# Redesigning an antibody Fv against a Kyrpidia HPr-like protein

The starting design was an antibody Fv that lay across a mostly helical face of its target, the putative catabolite repression HPr-like protein of Kyrpidia spormannii. Nothing here was measured; all structures and effects on binding were predicted.

Target sequence: MMTVQYLYSETVTVQRALTPEQTLEIVRMATRYDSEIQFRKYFFQGEAPLGGLTREANGKSVLGMLSLNLAKGDRVEIMTYGTDGDVALRTMVDFLQET

Starting design: VH: EVQLVQSGAEVKKPGASVKVSCKASGYTSTFDYIYWVRQAPGQGLEWIGEIGLGTGYTNFNEKFKSRATLTVDTSTSTAYLELSSLRSEDTAVYYCARYYYGYYWGQGTLVTVSS VL: DIQMTQSPSSLSASVGDRVTITCKASQNIEIFVAWFQQKPGKAPKGLIYSNSFLQSGVPSRFSGSGSGTDFTLTISSLQPEDFATYYCQQDLYLPSTFGQGTKVEIK

The predicted pose of the binder on its target:
């Protein structure tokens, strides 16, 4: 059987600092999907990116996700790979962009 | 506290289907999951599957995947479990449980399958 | 599937006793264990989620600890309403799985 799999990606700005409990919820939600899920935090000096400088974590890893220390204003790219990656990505983005 | 209210007890013959409802009252979130778990008389707990309230995305225990259907009606905050091709070993109390920063259980629905 | 093994299967205790129940996972589940209380004829009641977070309305005498594969539920001072069966659950990997239960009885 031939399966078509896609890479999905979206960059978001974190709307508020995440507590450890909220970070654990991200991991719990991520584990519901078969797709691989990666978070990439970009670093900026003012409005300019600090070229190439990133910190990455597996969305299904507690230690990895806690190490990102996601705070309000952080630029984060979420990348998903797999057949359910579109739903996985939407869930992660919506959680980070809660108003 | 979020309350889950399930439909009433059912008596079914082998080979029939049953559809159990689970209505969430109070505040719910699009990130909520509704779990379905059953408990046969005198036995432990067995996870059937789950459905995301906002996404409709489902996961199943492989044991039930061919016979179980999970749906959600977001307008009424009601989740449904349909289990087909019932057998006597499907006699159990069927629970729904909501997960969002903790687990909140419905009162249970007894399904009796007798020949 | 991840096996959750509870110890002991049953125990007898008196009001005021400190009670500990352990749960061992067959694989590393980090901190994604939950604990439930169930009385005869009643639905389970959530106590602890994500290892150490107390659910709303649950008395502070209940606590959870552990990580990886070994987890403990502690009742610091057993009360008359605490005589019940207790279950652990892992909810990191699918299918979610439960321990076989620990019955806490009046001594």
């Amino acid at each position: 059987m031939m399966t078509v799999q896609y890479l999905y990606s979206e960059t978001v700005t974190v709307q508020r600092a995440l507590t450890p409990e909220q970070t654990l919820e991200i991991v719990r939600m991520a584990t519901r999907y078969d797709s691989e899920i990666q978070f990439r935090k970009y670093f900026f000096q003012g409005e300019a990116p600090l070229g190439g400088l990133t910190r990455e974590a597996n969305g299904k890893s507690v230690l990895g996700m806690l190490s990102l220390n996601l705070a309000k204003g952080d630029r984060v790219e979420i990348m998903t790979y797999g057949t359910d990656g579109d739903v996985a990505l939407r869930t992660m983005v919506d959680f980070l962009q809660e108003t | 506290e979020v309350q889950l209210v399930q439909s009433g007890a059912e008596v079914k013959k082998p080979g029939a289907s049953v559809k159990v409802s689970c209505k969430a009252s109070g505040y719910t979130s699009t990130f909520d999951y509704i779990y379905w778990v059953r408990q046969a008389p005198g036995q432990g707990l067995e996870w059937i599957g789950e459905i995301g309230l906002g996404t409709g995305y489902t996961n199943f225990n492989e044991k039930f995947k061919s016979r179980a259907t999970l749906t959600v009606d977001t307008s009424t905050s009601t989740a449904y479990l349909e289990l087909s091709s019932l057998r006597s070993e499907d006699t159990a109390v069927y629970y729904c449980a909501r997960y969002y920063y903790g687990y909140y259980w419905g009162q249970g629905t007894l399904v009796t399958v007798s020949s | 599937d991840i096996q959750m093994t509870q110890s002991p299967s049953s125990l007898s205790a008196s009001v005021g006793d400190r009670v500990t129940i352990t749960c061992k996972a067959s694989q590393n589940i980090e901190i994604f264990v939950a604990w439930f209380q169930q009385k005869p004829g009643k639905a389970p009641k959530g106590l602890i989620y994500s290892n150490s977070f107390l659910q709303s309305g649950v008395p502070s005498r209940f606590s959870g600890s552990g990580s990886g594969t070994d987890f403990t539920l502690t009742i610091s001072s057993l009360q008359p309403e605490d005589f019940a069966t207790y279950y652990c659950q892992q909810d990191l990997y699918l299918p979610s799985t439960f321990g076989q239960g620990t019955k806490v009885e009046i001594k």

With each chain numbered sequentially, heavy-chain Glu50 formed a salt bridge with target Arg32, and light-chain Asp91 with target Arg28 and Arg32. Aromatic side chains from both antibody chains covered target Glu21, Leu24 and Glu25, while the heavy-chain CDR-H1 and CDR-H2 loops reached the stretch from target Asp84 to Glu98. Each design was made from and compared with the best so far, called the parent sequence.

## Heavy-chain p.Tyr33Ala and light-chain p.Tyr49Leu

Heavy-chain Tyr33 had hydrogen-bonded to the target's own Tyr33, and light-chain framework Tyr49 to target Glu21. Replacing both was predicted to weaken binding. Alanine made no stable contact, leucine only grazed target Glu21, and heavy-chain Asn59 lost its bond to the target backbone. The missing hydrogen bonds probably mattered, although neither change could be blamed alone.

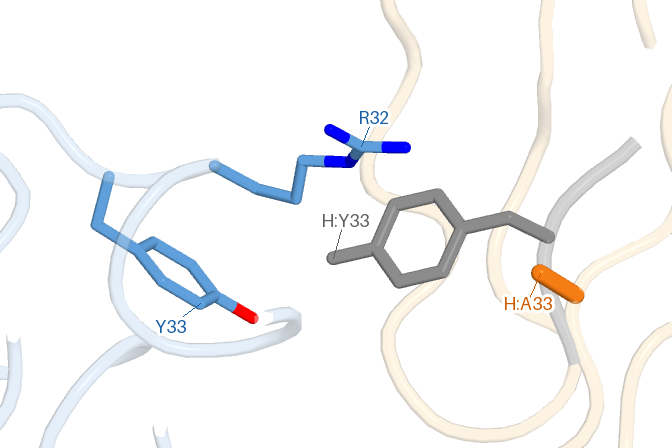
Heavy-chain p.Tyr33Ala near target Arg32 and Tyr33, with the old side chain gray, the new one orange and target residues blue. Only one of the repeated predictions is pictured each time, with dashes for its possible hydrogen bonds; a bond that most other predictions lack is treated as absent in the text.

## Heavy-chain p.Tyr101Val

Tyr101 in CDR-H3 had rested against target Glu21 and Glu25. With valine, the modelled interface deteriorated. The new residue made no lasting contact, suggesting that a short, branched side chain could not span the distance covered by the ring.

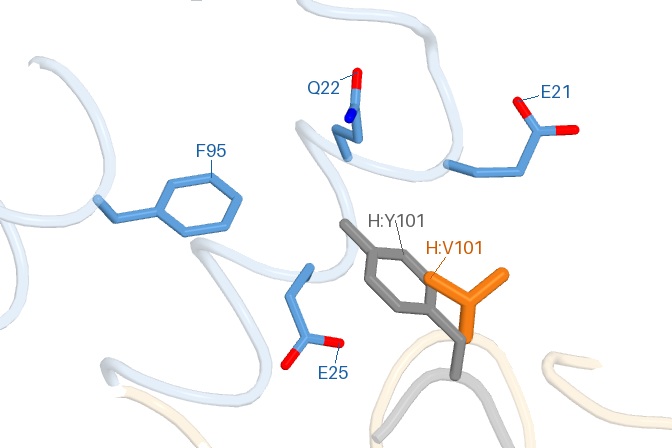
Heavy-chain p.Tyr101Val with target Glu21, Gln22, Glu25 and Phe95.

## Heavy-chain p.Thr30Lys

Thr30 in CDR-H1 had made no consistent contact with the target. Lysine was predicted to strengthen binding, and this design became the parent sequence. Lys30 lay against target Asp94 and formed salt bridges with both Asp94 and Glu98. Acids four residues apart share one face of a helix, so a long, positive side chain could serve both. This apparently outweighed the lost packing of heavy-chain Phe31 against target Glu98.

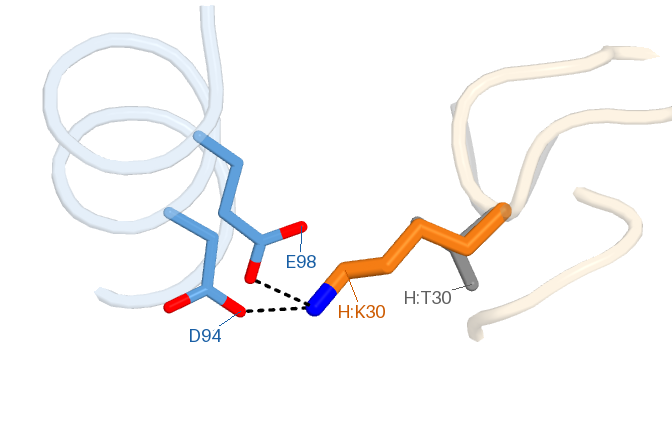
Heavy-chain p.Thr30Lys with target Asp94 and Glu98.

## Light-chain p.Tyr49Asp and p.Phe53Leu

Tyr49 had hydrogen-bonded to target Glu21, while Phe53 in CDR-L2 had covered target Glu21 and Leu24. The pair of changes was predicted to be damaging. Neither replacement engaged the target, and heavy-chain Tyr99 lost its hydrogen bond to target Glu25. Shorter reach and a negative charge near the target's glutamates were both plausible causes.

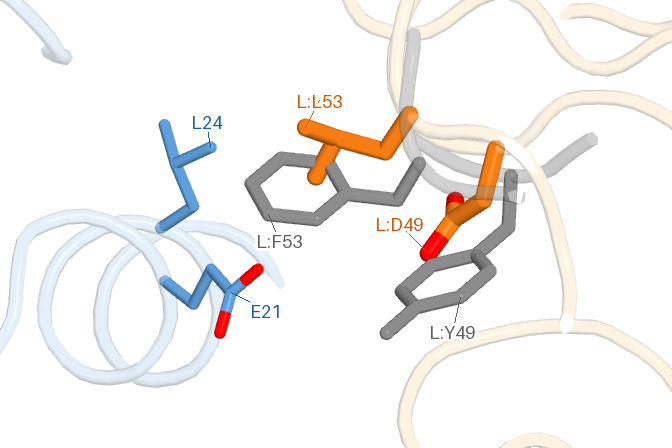
Light-chain p.Tyr49Asp and p.Phe53Leu with target Glu21 and Leu24.

## Heavy-chain p.Tyr57Arg and p.Tyr101Ser

Tyr57 in CDR-H2 had touched target Tyr33 and Asp84, hydrogen-bonding to the latter, and Tyr101 had covered target Glu21 and Glu25. The modelled interface deteriorated sharply. Arg57 still met target Tyr33 and gained a salt bridge to target Asp84 and a bond to the backbone of target Arg32. However, Ser101 scarcely reached the target, heavy-chain Asn59 lost its bond to that backbone, and heavy-chain Lys30 lost its bridge to target Glu98. The new interactions apparently could not repay these losses.

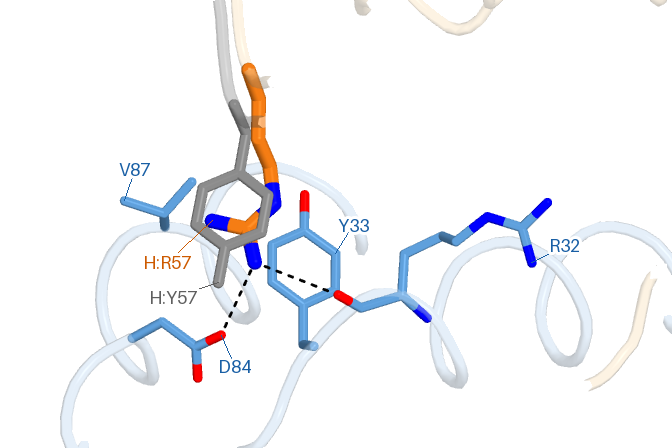
Heavy-chain p.Tyr57Arg with target Arg32, Tyr33, Asp84 and Val87.

## Light-chain p.Phe53Lys

Phe53, lying against target Glu21 and Leu24, was next changed alone. Lysine was predicted to weaken binding greatly. It formed a salt bridge with target Glu21 but gave up the ring's packing. Exposed ion pairs compete with water, and this one was probably worth less than the nonpolar contact it displaced.

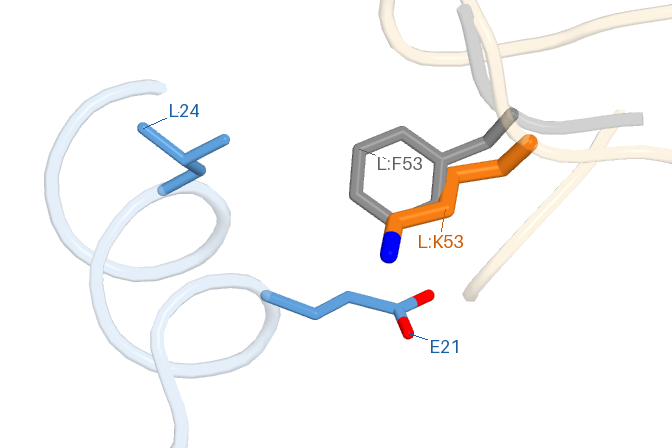
Light-chain p.Phe53Lys with target Glu21 and Leu24.

## Light-chain p.Phe53Tyr

This change added a hydroxyl to the same ring over target Glu21 and Leu24. It was predicted to be tolerated, without clear gain, so the parent sequence kept phenylalanine. Tyr53 packed against target Glu21 only, suggesting that an aromatic ring here mattered more than the particular contact with target Leu24.

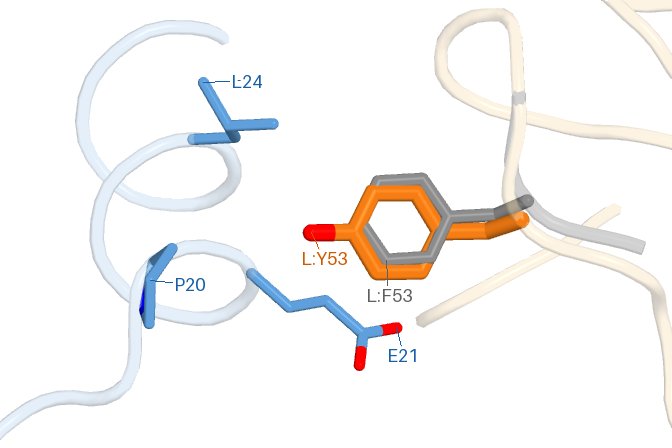
Light-chain p.Phe53Tyr with target Pro20, Glu21 and Leu24.

## Heavy-chain p.Tyr35Gly and p.Tyr100Val

Tyr35 in CDR-H1 had hydrogen-bonded to target Arg32, whereas Tyr100 in CDR-H3 had only brushed target Phe95. Together the changes were predicted to be damaging. Gly35 lost the bond, and Val100 made marginal contact with target Glu25. Removing two large rings may also have left the loops less well supported.

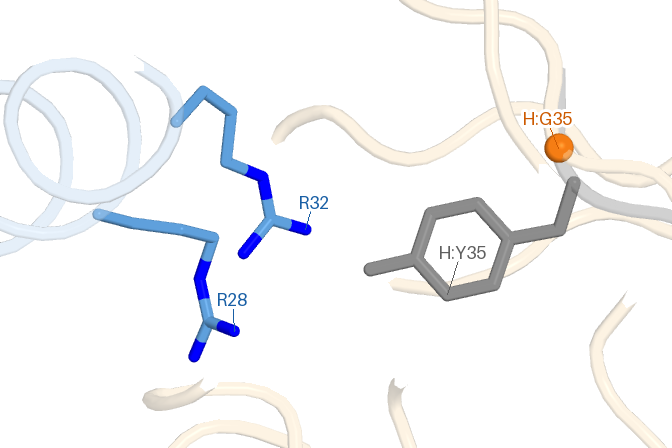
Heavy-chain p.Tyr35Gly with target Arg28 and Arg32.

## Light-chain p.Ser50Glu and p.Phe53Asn

In the parent sequence, CDR-L2 Ser50 had no persistent partner, while Phe53 covered target Glu21 and Leu24. The modelled interface deteriorated markedly. Glu50 only skimmed target Leu24 and Arg28, Asn53 held no contact, and heavy-chain Tyr99 and Tyr101 both lost their hold on target Glu25. Removing a ring while adding an acid near acidic residues may have unsettled the whole patch.

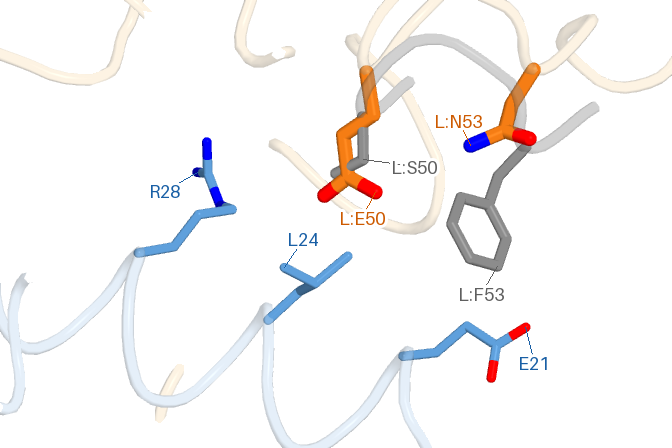
Light-chain p.Ser50Glu and p.Phe53Asn with target Glu21, Leu24 and Arg28.

## Heavy-chain p.Tyr101Asn

The ring against target Glu21 and Glu25 was exchanged for a small amide. This was predicted to weaken binding. Asn101 hardly reached target Glu21. Since polar asparagine and nonpolar valine both fell short, the likely requirement was tyrosine's length and broad surface.

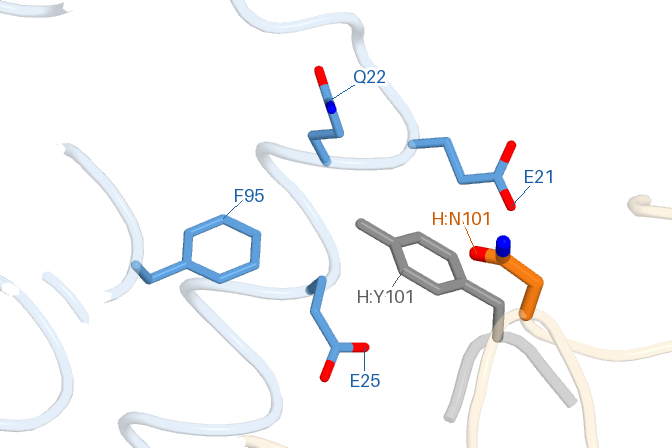
Heavy-chain p.Tyr101Asn with target Glu21, Gln22, Glu25 and Phe95.

## Heavy-chain p.Tyr35Arg and p.Tyr101Asn

The same change at Tyr101 was combined with replacement of Tyr35, a hydrogen-bond partner of target Arg32. This design was predicted to be severely damaging. It could not be placed reliably on the target, so contacts offered no explanation. It fared worse than p.Tyr101Asn alone, possibly because Arg35 brought positive charge toward the target's arginines.

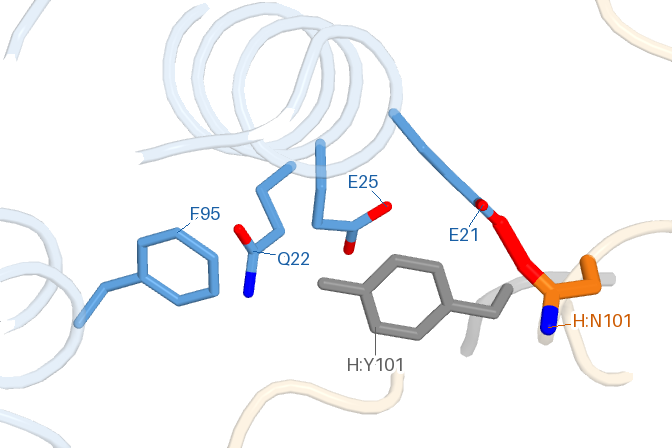
Heavy-chain p.Tyr101Asn, from the paired changes, with target Glu21, Gln22, Glu25 and Phe95.

## Heavy-chain p.Lys30Tyr

Lys30 had bridged target Asp94 and Glu98. With tyrosine in its place, the modelled interface deteriorated. Both salt bridges disappeared and the ring merely grazed target Asp94, suggesting that bulk could not substitute for charge here.

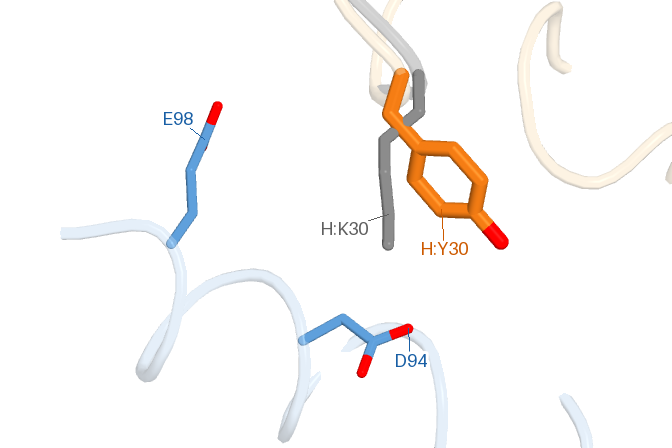
Heavy-chain p.Lys30Tyr with target Asp94 and Glu98.

## Heavy-chain p.Phe31Trp

Phe31 in CDR-H1 had nestled against target Met29, Asp94 and Phe95. Tryptophan was predicted to weaken binding. It kept those partners and added target Thr91 and Glu98, so the contacts did not explain the result. Touching more of the target did not guarantee a better fit.

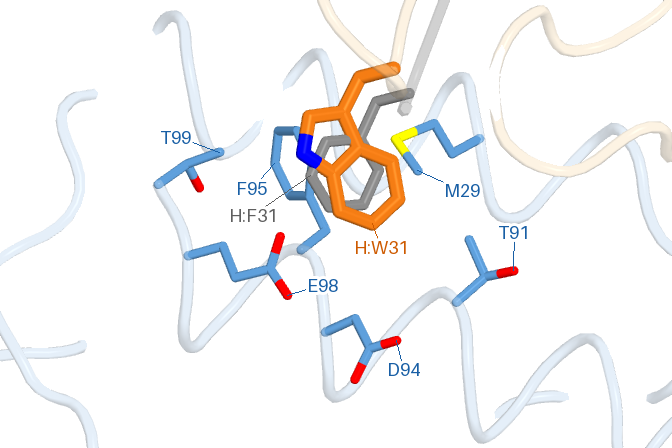
Heavy-chain p.Phe31Trp with target Met29, Thr91, Asp94, Phe95, Glu98 and Thr99.

## Heavy-chain p.Tyr101Ala and light-chain p.Glu30Asp

Heavy-chain Tyr101 had covered target Glu21 and Glu25, and light-chain Glu30 in CDR-L1 had touched target Val62. The combination was predicted to weaken binding substantially. Asp30 kept its contact, but Ala101 barely met the target, and heavy-chain Lys30 lost its bridge to target Glu98. Loss of the ring was a likely contributor, although the light-chain change could have added to the cost.

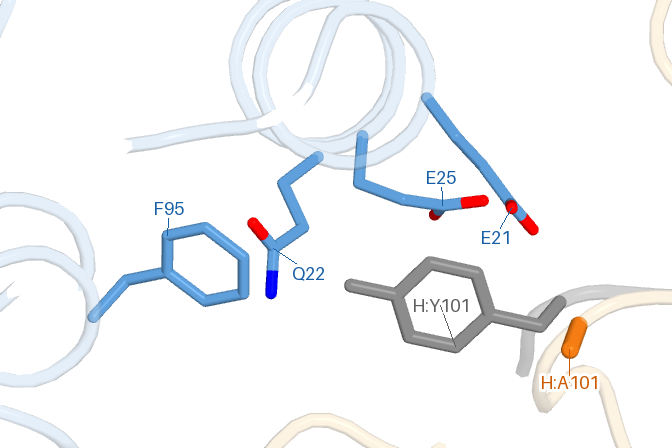
Heavy-chain p.Tyr101Ala with target Glu21, Gln22, Glu25 and Phe95.

## Heavy-chain p.Lys30Ser

Serine replaced the lysine paired with target Asp94 and Glu98. The change was predicted to be damaging. Ser30 hydrogen-bonded to target Asp94, but a short, neutral donor apparently could not match a positive charge reaching both acids.

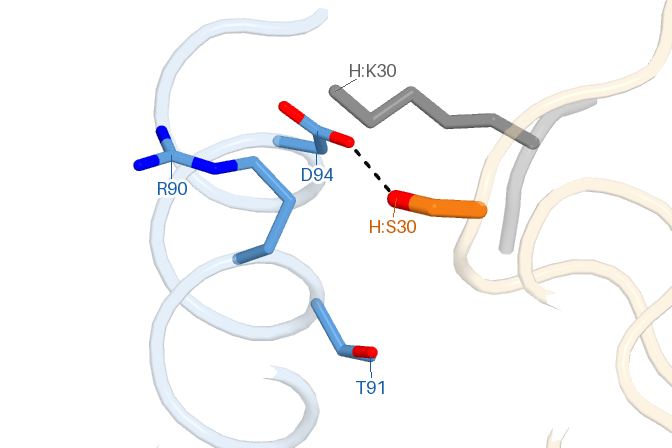
Heavy-chain p.Lys30Ser with target Arg90, Thr91 and Asp94, the old binder superimposed on the new pose.

## Light-chain p.Ile31Val

Ile31 in CDR-L1 had leaned on target Leu24. Shortening it by one carbon was predicted to be advantageous, and valine joined heavy-chain Lys30 in the parent sequence. Val31 retained the contact, and light-chain Phe32 now reached target Leu24 too. The smaller side chain may have let its neighbour settle closer.

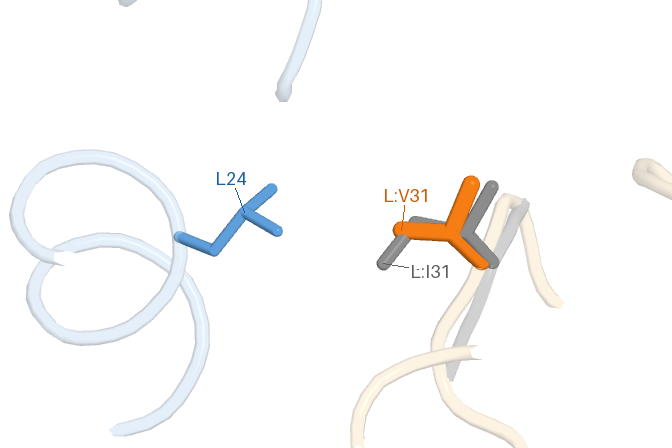
Light-chain p.Ile31Val with target Leu24.

## Heavy-chain p.Gly52Phe and light-chain p.Ile29Val

Neither Gly52 in CDR-H2 nor Ile29 in CDR-L1 had maintained contact with the target. The modelled interface improved, and both changes were kept. Phe52 packed against target Thr91, while Val29 remained without a partner. Heavy-chain Tyr33 took over from Phe31 against target Met29, light-chain Glu30 gained a hydrogen bond to the backbone of target Val62, and heavy-chain Tyr99 lost one to target Arg28. The ring may have filled unused space and valine may have adjusted its loop, but their contributions were not separated.

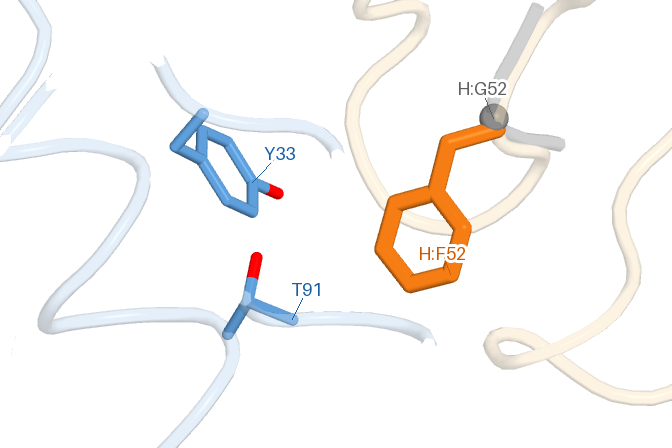
Heavy-chain p.Gly52Phe with target Tyr33 and Thr91.

## The resulting design and the target's preferences

That design was the best overall, carrying heavy-chain p.Thr30Lys and p.Gly52Phe with light-chain p.Ile29Val and p.Ile31Val. Its interface was modelled with confidence and was greatly improved over the start.

Final design: VH: EVQLVQSGAEVKKPGASVKVSCKASGYTSKFDYIYWVRQAPGQGLEWIGEIFLGTGYTNFNEKFKSRATLTVDTSTSTAYLELSSLRSEDTAVYYCARYYYGYYWGQGTLVTVSS VL: DIQMTQSPSSLSASVGDRVTITCKASQNVEVFVAWFQQKPGKAPKGLIYSNSFLQSGVPSRFSGSGSGTDFTLTISSLQPEDFATYYCQQDLYLPSTFGQGTKVEIK

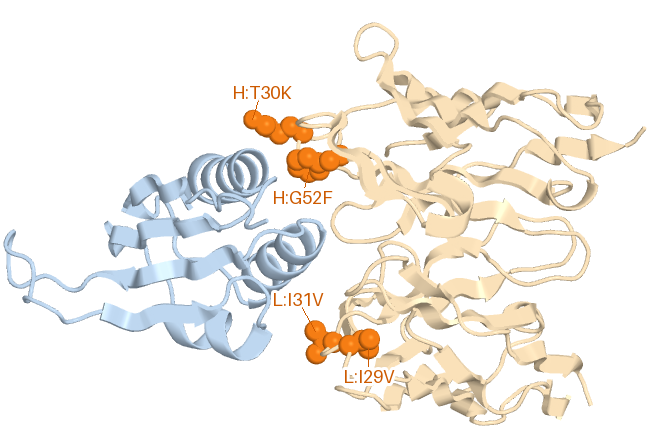
The final complex, with the target pale blue, the binder pale orange and side chains differing from the start as orange spheres.

The predictions favored complementary charge at two sites: heavy-chain Lys30 beside target Asp94 and Glu98, and the acids heavy-chain Glu50 and light-chain Asp91 at the target's Arg28 and Arg32 patch, although these acids were never varied. Around target Glu21, Leu24 and Glu25 they favored aromatic rings, namely tyrosine at heavy-chain 101 and phenylalanine or tyrosine at light-chain 53, with a compact valine at light-chain 31. Phenylalanine suited heavy-chain 31 better than tryptophan. Support for heavy-chain Phe52 and for tyrosines at heavy-chain 33, 35 and 57 and light-chain 49 came only from paired changes.

The predictions argued against shrinking the interface rings, trading them for salt bridges, or removing the positive charge at heavy-chain 30. More tentatively, they disfavored new acids near target Glu21 and Glu25 and new positive charge beside target Arg32.